The target is a type II toxin-antitoxin system RelE/ParE family toxin from Alphaproteobacteria.

Target sequence, possibly one domain of the protein: MGYRFSEQALNDADALYQSSLDQFGPRAAERYFAFMLNAAQFAADHPLASPERTGSSIPLRVRYFGAHLLVYQTVEGGIVIQRIFHQNQDWFDLL

Starting nanobody (VHH), numbered sequentially along the chain: QVKLEESGGGLVQAGGSLRLSCAASGSLSSNYLIGWFRQAPGKEREFVADIDWSDGSTYYADSVKGRFTIYRDNYKNTVYLQMNSLKPEDTAVYYCNAADVRRGTGYWGQGTQVTVSS

Here is the predicted structure of the unmutated complex.
Amino acid sequence: MGYRFSEQALNDADALYQSSLDQFGPRAAERYFAFMLNAAQFAADHPLASPERTGSSIPLRVRYFGAHLLVYQTVEGGIVIQRIFHQNQDWFDLL
Amino acid sequence: QVKLEESGGGLVQAGGSLRLSCAASGSLSSNYLIGWFRQAPGKEREFVADIDWSDGSTYYADSVKGRFTIYRDNYKNTVYLQMNSLKPEDTAVYYCNAADVRRGTGYWGQGTQVTVSS
């Protein structure tokens, strides 16, 4: 099972990488980014294991990693990562 | 939780050497990169060097390669920055940083001043 990032999720990932680079340096940023990609792959391999967000017209699910979370939807053949948020954001208001 | 205490800063003539120490307290794991940033007056904080707690590998900013060496003492939970061939542009407050690459969090020391006189 595979994953892809929406255009919004790509922008979120870039912002995460840049923030990590500024706060922790190049190797920390690369490793945390790799950790995010592992979480994305886990969600793709187990698409129904994470809780579904209620009230959405499209079924959205949330997978946590470190201090962040992936918002994704299931599709044929895998998942689409729609957004990446910090756990301390009011992320459910932004969906 | 990790606490970091820097020491070893001071005043040194250009061309001289200085060794900074960063003593870490708390549990360190293989997920940590521990290293140094610096901030000169009126400038943004910049990365200097880090060391991987798991395998001891090192990484340096281009501006310090060949002059600075980072190394660790696992027994003392301490990271050192040996700074050789110091230049006035190395003048800054040097901060120790420990980044937990699994949690996406990090810890900072309070900083130690390094001043390189011409």

The structures described here were computed, and every binding outcome was inferred from them without any measurement.

## Round 1: Asp50Ile/Tyr59Asn

The CDR2 pair Asp50Ile/Tyr59Asn gave a large predicted loss against the starting sequence. Asp50 had formed a salt bridge with target Arg27, while Tyr59 lay against target Pro26 and Arg27. The variant could not be placed reliably on the toxin. Removing both a countercharge and an aromatic surface probably left that arginine poorly accommodated, though either substitution could have dominated.

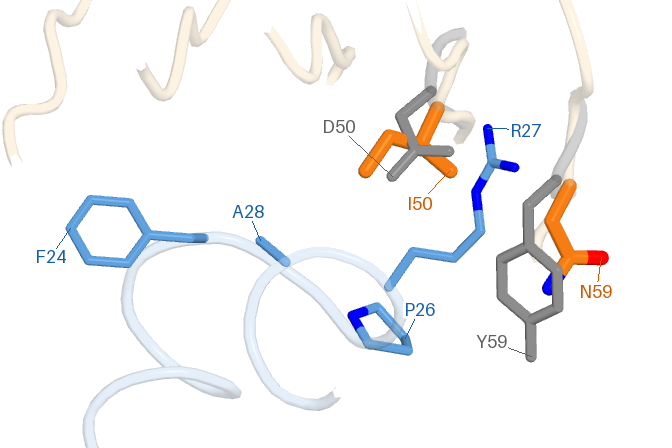
Asp50Ile/Tyr59Asn laid onto the earlier pose near target Phe24, Pro26, Arg27 and Ala28, with old side chains gray, new ones orange and target residues blue. The close-ups each come from a single predicted structure, whose polar contacts are dashed; some don't hold up in repeat predictions, and the text doesn't count them.

## Round 2: Leu33Ala/Gly104Ser

Leu33Ala/Gly104Ser was expected to be a much weaker binder. In CDR1, Leu33 had covered target Arg27, Ala28 and Arg31, whereas Gly104 in CDR3 only grazed target Phe24 and Tyr32. Again no dependable pose emerged. Alanine may have left a gap where leucine had been, but serine's share of the effect was unknown.

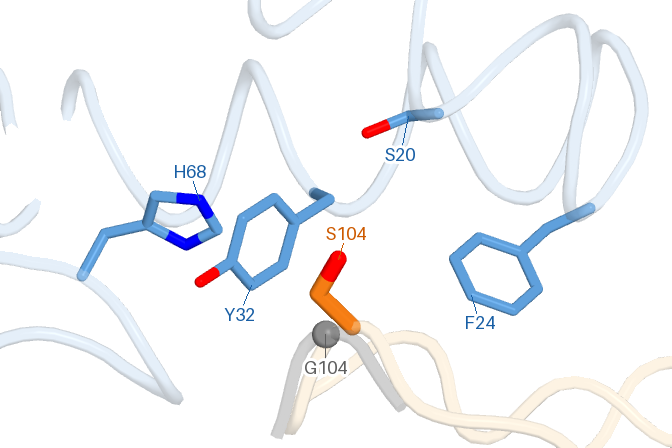
Gly104Ser near target Ser20, Phe24, Tyr32 and His68.

## Round 3: Ala99Phe

Ala99Phe, in CDR3, was predicted to strengthen binding greatly. Alanine had reached only target Phe24, and the new ring also met target Ala28 and Tyr32. Binder Val101 gave up its contact with Ala28, while framework residues Phe37 and Trp108 picked up target Gln23 and Phe24, respectively. Phenylalanine apparently filled a hydrophobic space between two target helices. This variant became the parent sequence.

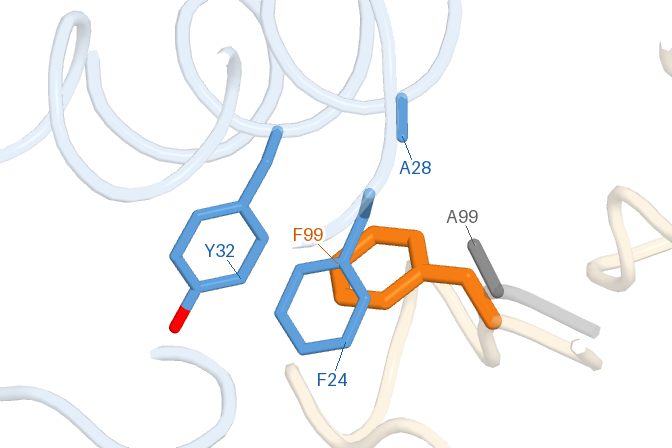
Ala99Phe beside target Phe24, Ala28 and Tyr32.

## Round 4: Asp52Tyr/Arg103Asn

Asp52Tyr/Arg103Asn underperformed the parent sequence by a wide margin in silico. Tyrosine at CDR2 position 52 still touched target Arg31 but could not reproduce the aspartate's salt bridge. In CDR3, Asn103 kept the main-chain hydrogen bond that arginine had made with the backbone of target Ala67. The missing charge pair was therefore the likelier cause.

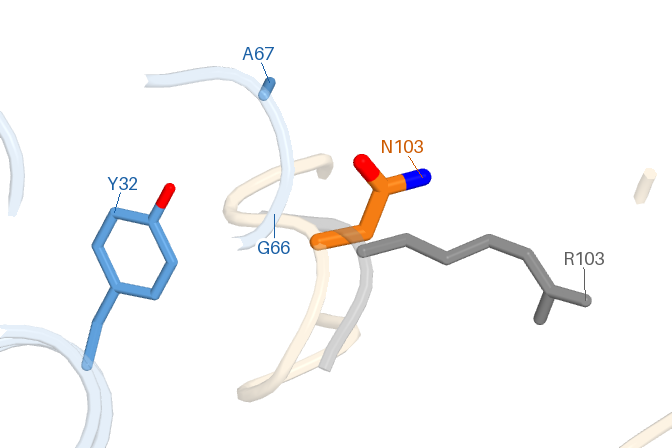
Arg103Asn near target Tyr32, Gly66 and Ala67.

## Round 5: Leu33Asn

On its own, Leu33Asn was expected to hurt badly. Asparagine kept leucine's contact with target Ala28 and hydrogen-bonded to target Arg31, as did the backbones of binder Ser30 and Tyr32. However, target Arg27 lost its contact with position 33, its salt bridge to Asp50 and its backbone hydrogen bond with Ser57. Binder Trp108 also left target Phe24. New polar bonds around one arginine seemed poor compensation for unsettling the other.

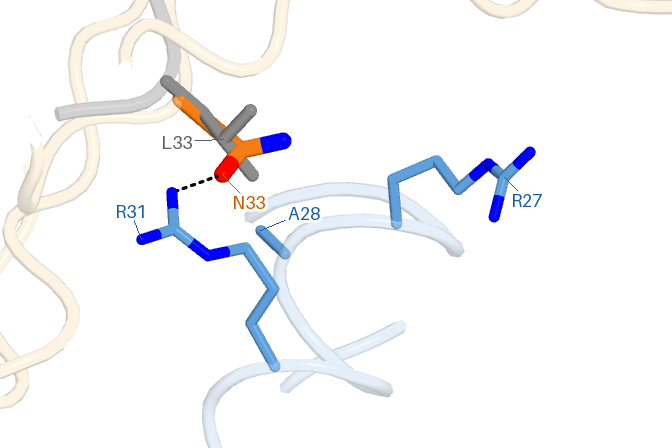
Leu33Asn beside target Arg27, Ala28 and Arg31.

## Round 6: Phe99Val/Arg102Leu

Two CDR3 substitutions, Phe99Val/Arg102Leu, produced a predicted loss. Valine retained target Phe24 but fell short of target Ala28 and Tyr32. Binder Val101 returned to Ala28, and Trp108 came away from Phe24. Since Leu102 rested against target Phe35 as arginine had, the smaller side chain at 99 was the more plausible explanation.

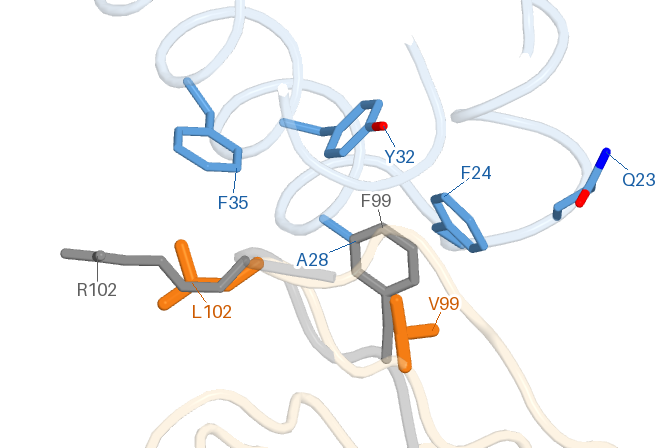
Phe99Val/Arg102Leu with target Gln23, Phe24, Ala28, Tyr32 and Phe35.

## Round 7: Phe99Ala/Gly104Leu

Phe99Ala/Gly104Leu was predicted to weaken binding severely. It removed the ring that met target Phe24, Ala28 and Tyr32, and replaced a glycine lying at the edge of target Tyr32, Gly66 and Ala67. No trustworthy pose was found. The starting sequence had docked with Ala99, so leucine at 104 probably added a difficulty of its own.

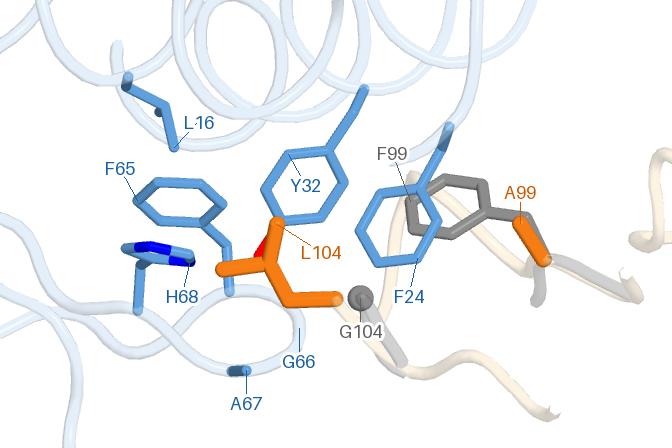
Phe99Ala/Gly104Leu laid onto the earlier pose near target Leu16, Phe24, Tyr32, Phe65, Gly66, Ala67 and His68.

## Round 8: Thr58Asp/Phe99Ile

A large predicted loss followed Thr58Asp/Phe99Ile. CDR2 position 58 only brushed target Arg27 with either side chain, so the added charge made no salt bridge. Isoleucine, like valine, held target Phe24 but missed Ala28 and Tyr32, and binder Trp108 again lost its contact. A branched aliphatic residue appeared to lack the ring's reach, although Asp58 may also have contributed.

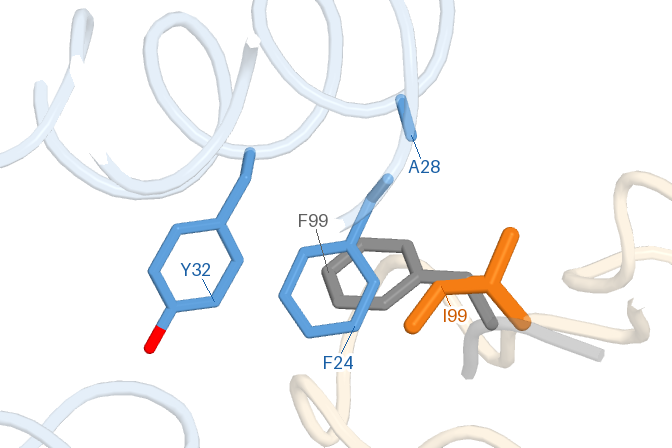
Phe99Ile beside target Phe24, Ala28 and Tyr32.

## Round 9: Ser57Pro

The single CDR2 substitution Ser57Pro was expected to hurt. Serine had hydrogen-bonded to target Arg27 through both its backbone and its side chain, and proline preserved only the backbone bond. A new contact between binder Phe37 and target Gly25 did not offset this. The missing hydroxyl, perhaps with proline's rigidity, could account for the result.

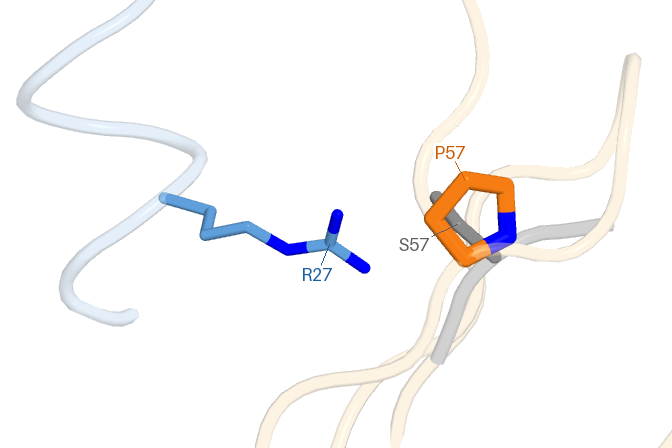
Ser57Pro next to target Arg27.

## Round 10: Asp52Asn/Arg103Tyr

With Asp52Asn/Arg103Tyr, the nanobody was expected to be a far weaker binder. Asparagine is nearly the shape of aspartate but neutral, and the salt bridge to target Arg31 gave way to marginal contact with Arg27 and Arg31. Tyr103 maintained the backbone bond to target Ala67. As in round 4, this pointed to the charge at 52, without excluding a cost from replacing Arg103.

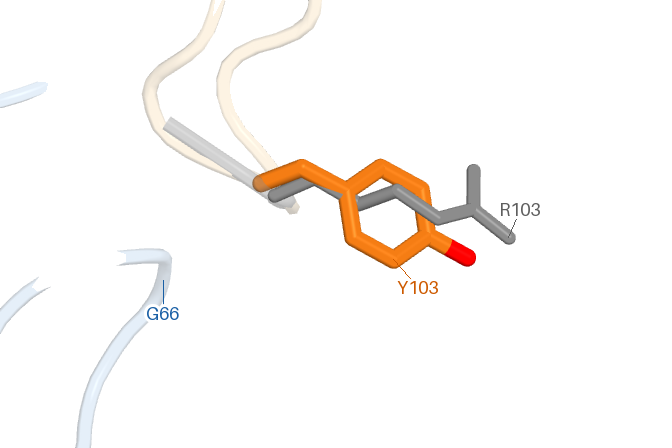
Arg103Tyr near target Gly66.

## Round 11: Ile51Leu

Ile51Leu left predicted binding essentially unchanged. Both isomers at this CDR2 position made only glancing contact with target Arg27, so rearranging the branch presumably altered little that the toxin encountered. The parent sequence kept Ile51.

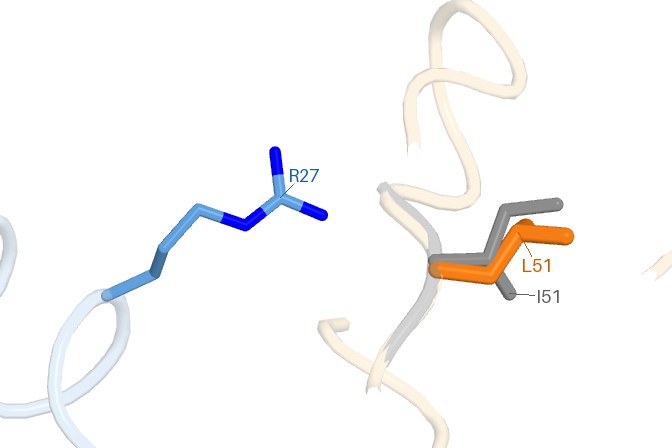
Ile51Leu near target Arg27.

## Round 12: Tyr32Phe/Ile34Val

The CDR1 pair Tyr32Phe/Ile34Val outperformed the parent sequence in silico. Neither binder position made a persistent target contact before or after, but Val101 in CDR3 gained one with the target's own Tyr32. Trimming a hydroxyl and a methyl group may have let the loops settle differently, although the contacts did not show how, or which substitution mattered. Both joined Phe99 in the parent sequence.

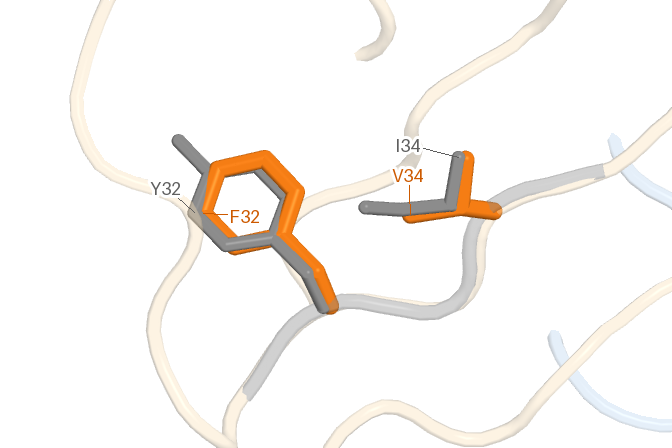
Tyr32Phe/Ile34Val in the binder, with no target residue close enough to be drawn.

## Round 13: Tyr59His

Tyr59His was predicted to weaken binding. Tyrosine had spanned target Pro26 and Arg27, while histidine kept only Arg27. Proline rings sit well against aromatic faces, and the smaller, more polar imidazole probably offered too little surface at this helix tip.

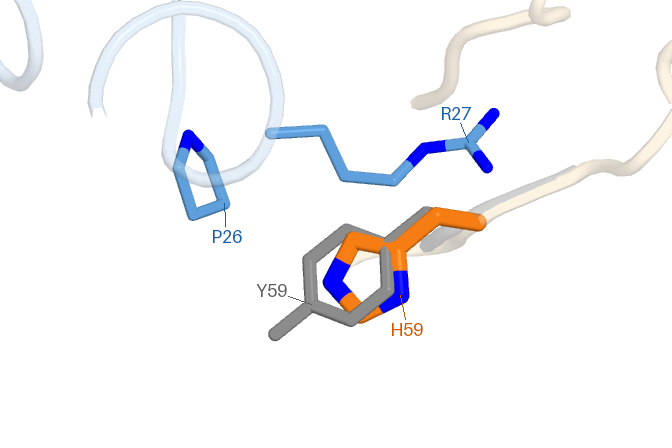
Tyr59His beside target Pro26 and Arg27.

## Round 14: Asp52Leu/Tyr59Arg

In silico, Asp52Leu/Tyr59Arg underperformed heavily. The pair removed the acid that bridged to target Arg31 and the ring that covered target Pro26 and Arg27, and the resulting pose was too uncertain to interpret. Making CDR2 more positive opposite two arginines was plausibly unfavorable, but the two effects could not be separated.

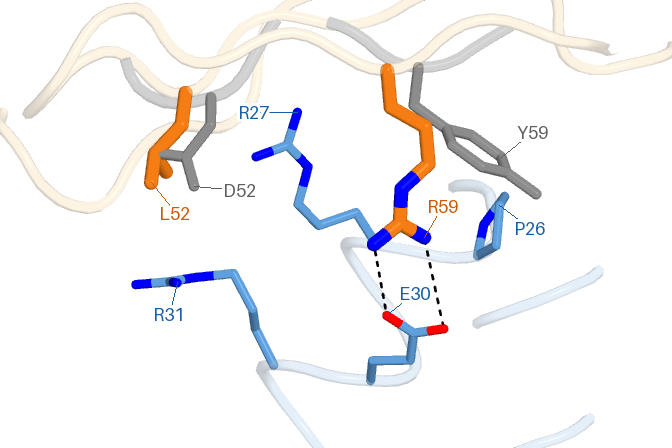
Asp52Leu/Tyr59Arg near target Pro26, Arg27, Glu30 and Arg31.

## Round 15: Phe32Trp/Ser57Thr

Phe32Trp/Ser57Thr registered as a predicted loss. Threonine preserved serine's backbone and side-chain hydrogen bonds to target Arg27, and binder position 32 still had no lasting target contact. What disappeared was the contact between binder Val101 and target Tyr32. The bulkier tryptophan may have undone the adjustment of round 12, though threonine's extra methyl could not be ruled out.

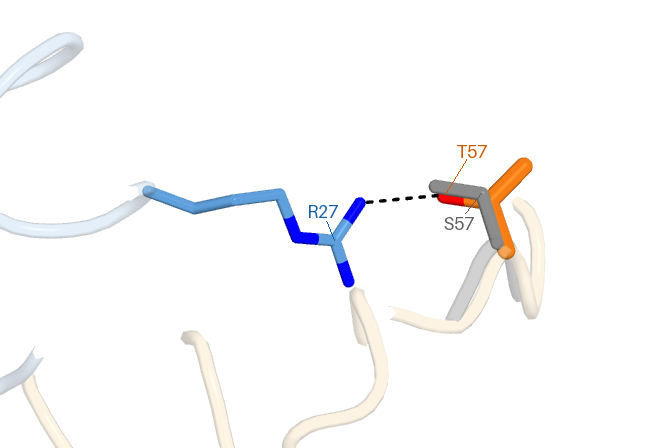
Ser57Thr next to target Arg27.

## Round 16: Leu33Phe/Arg103His

Leu33Phe/Arg103His was expected neither to help nor to hurt appreciably. Leucine in this parent sequence touched target Arg27 and Ala28, and phenylalanine extended to Arg31 as well, while binder Trp108 lost target Phe24. His103 retained the backbone bond to target Ala67. Position 33 seemed to tolerate a larger hydrophobic residue, and Arg103 seemed replaceable, unless opposing effects had cancelled. Neither substitution was kept.

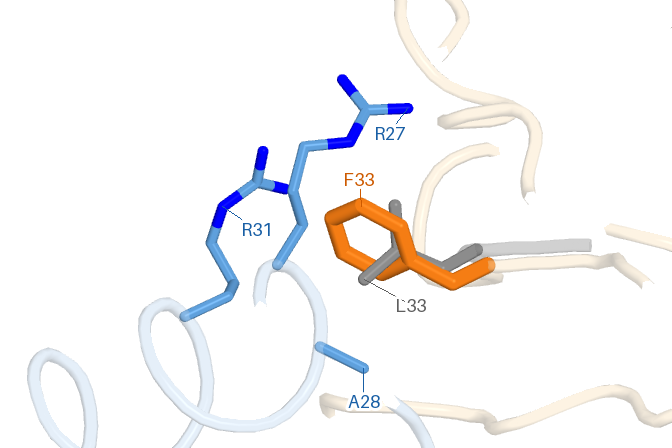
Leu33Phe beside target Arg27, Ala28 and Arg31.

## Round 17: Leu33Pro/Gly106Ala

Leu33Pro/Gly106Ala was predicted to weaken binding markedly. Proline still met target Arg27 and Ala28, and alanine in CDR3 made fuller contact with target Phe24 than glycine had. Binder Asp52 gained a salt bridge to Arg27 and Val101 reached target Phe35, but the Ser57 backbone bond to Arg27 and the Trp108 contact with Phe24 were lost. Both substitutions restrict the backbone, so loop strain was a possibility that the contacts alone could not establish.

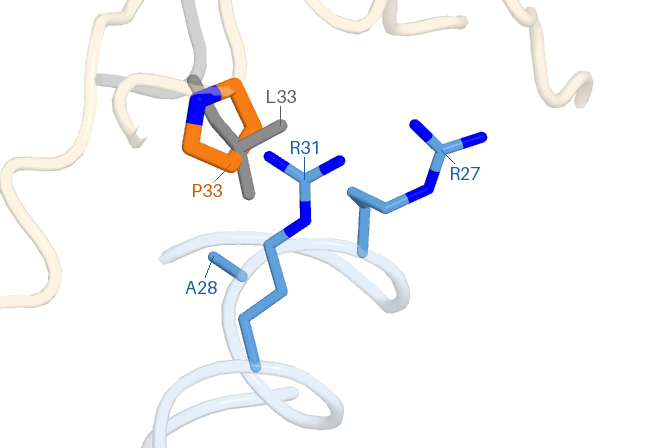
Leu33Pro beside target Arg27, Ala28 and Arg31.

## Round 18: Arg102Leu/Gly104Tyr

Arg102Leu/Gly104Tyr gave a predicted gain. Leu102 stayed against target Phe35. Where glycine had only skirted the surface, Tyr104 nestled among target Leu16, Ser20, Phe24, Tyr32, Ala67 and His68 and hydrogen-bonded to Ser20. In exchange, binder Phe99 lost target Tyr32, and Arg103 lost its backbone bond to Ala67.

Tyrosine offers a broad ring with a polar tip, which may explain why it found a fit not seen with serine or leucine. Its contacts made it the likelier source of the gain, though it was never tested without Leu102. Both substitutions were carried forward.

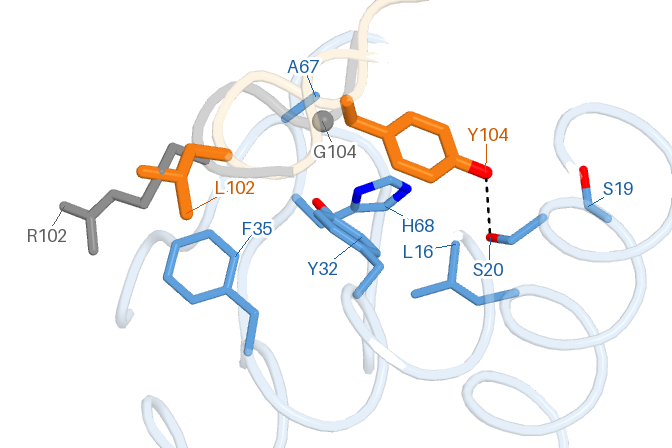
Arg102Leu/Gly104Tyr with target Leu16, Ser19, Ser20, Tyr32, Phe35, Ala67 and His68.

## The resulting design

The best design overall carried Tyr32Phe/Ile34Val/Ala99Phe/Arg102Leu/Gly104Tyr. Its interface was modelled with confidence, and it was expected to be a much stronger binder than the starting nanobody.

Final sequence: QVKLEESGGGLVQAGGSLRLSCAASGSLSSNFLVGWFRQAPGKEREFVADIDWSDGSTYYADSVKGRFTIYRDNYKNTVYLQMNSLKPEDTAVYYCNAFDVLRYTGYWGQGTQVTVSS

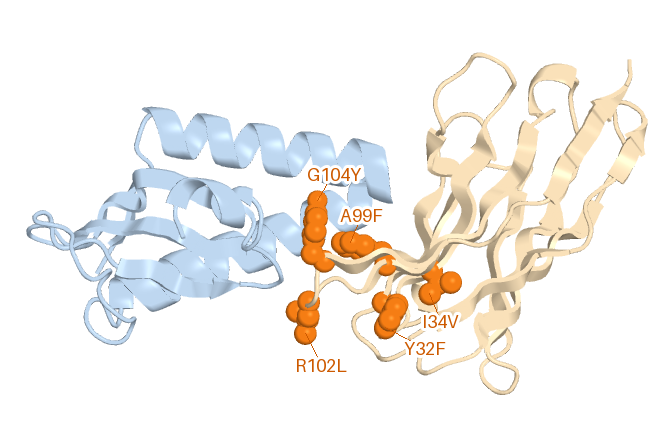
The whole final complex, with the target pale blue, the binder pale orange and side chains that differ from the start as orange spheres.

## What this target wants from a binder

Opposite target Arg27 and Arg31, the predictions favored acids at binder positions 50 and 52, a hydroxyl-bearing serine at 57 and tyrosine at 59 to cover Pro26. The case for the acids rested on salt bridges and paired substitutions, whereas 57 and 59 were each tested alone. Position 33 suited a sizeable hydrophobic residue, leucine or apparently phenylalanine, against Arg27 and Ala28.

Around target Phe24, the predictions favored aromatic side chains. Phe99 gave the clearest single improvement, and Tyr104 extended the interface to target Leu16, Ser20 and His68. Framework Phe37, Phe47 and Trp108, never varied, lined the stretch from target Gln23 to Pro26, while Val101 and Leu102 covered target Arg31, Tyr32 and Phe35. Behind the interface, Phe32 and Val34 were favored as a pair.

The predictions argued against neutralizing the CDR2 acids, replacing the ring at 99 with an aliphatic residue, shrinking Tyr59 or making position 33 small or polar. They also disfavored proline at 57 and, less certainly, at 33. Extra contacts tended not to pay when they came with a disturbed bonding network around target Arg27.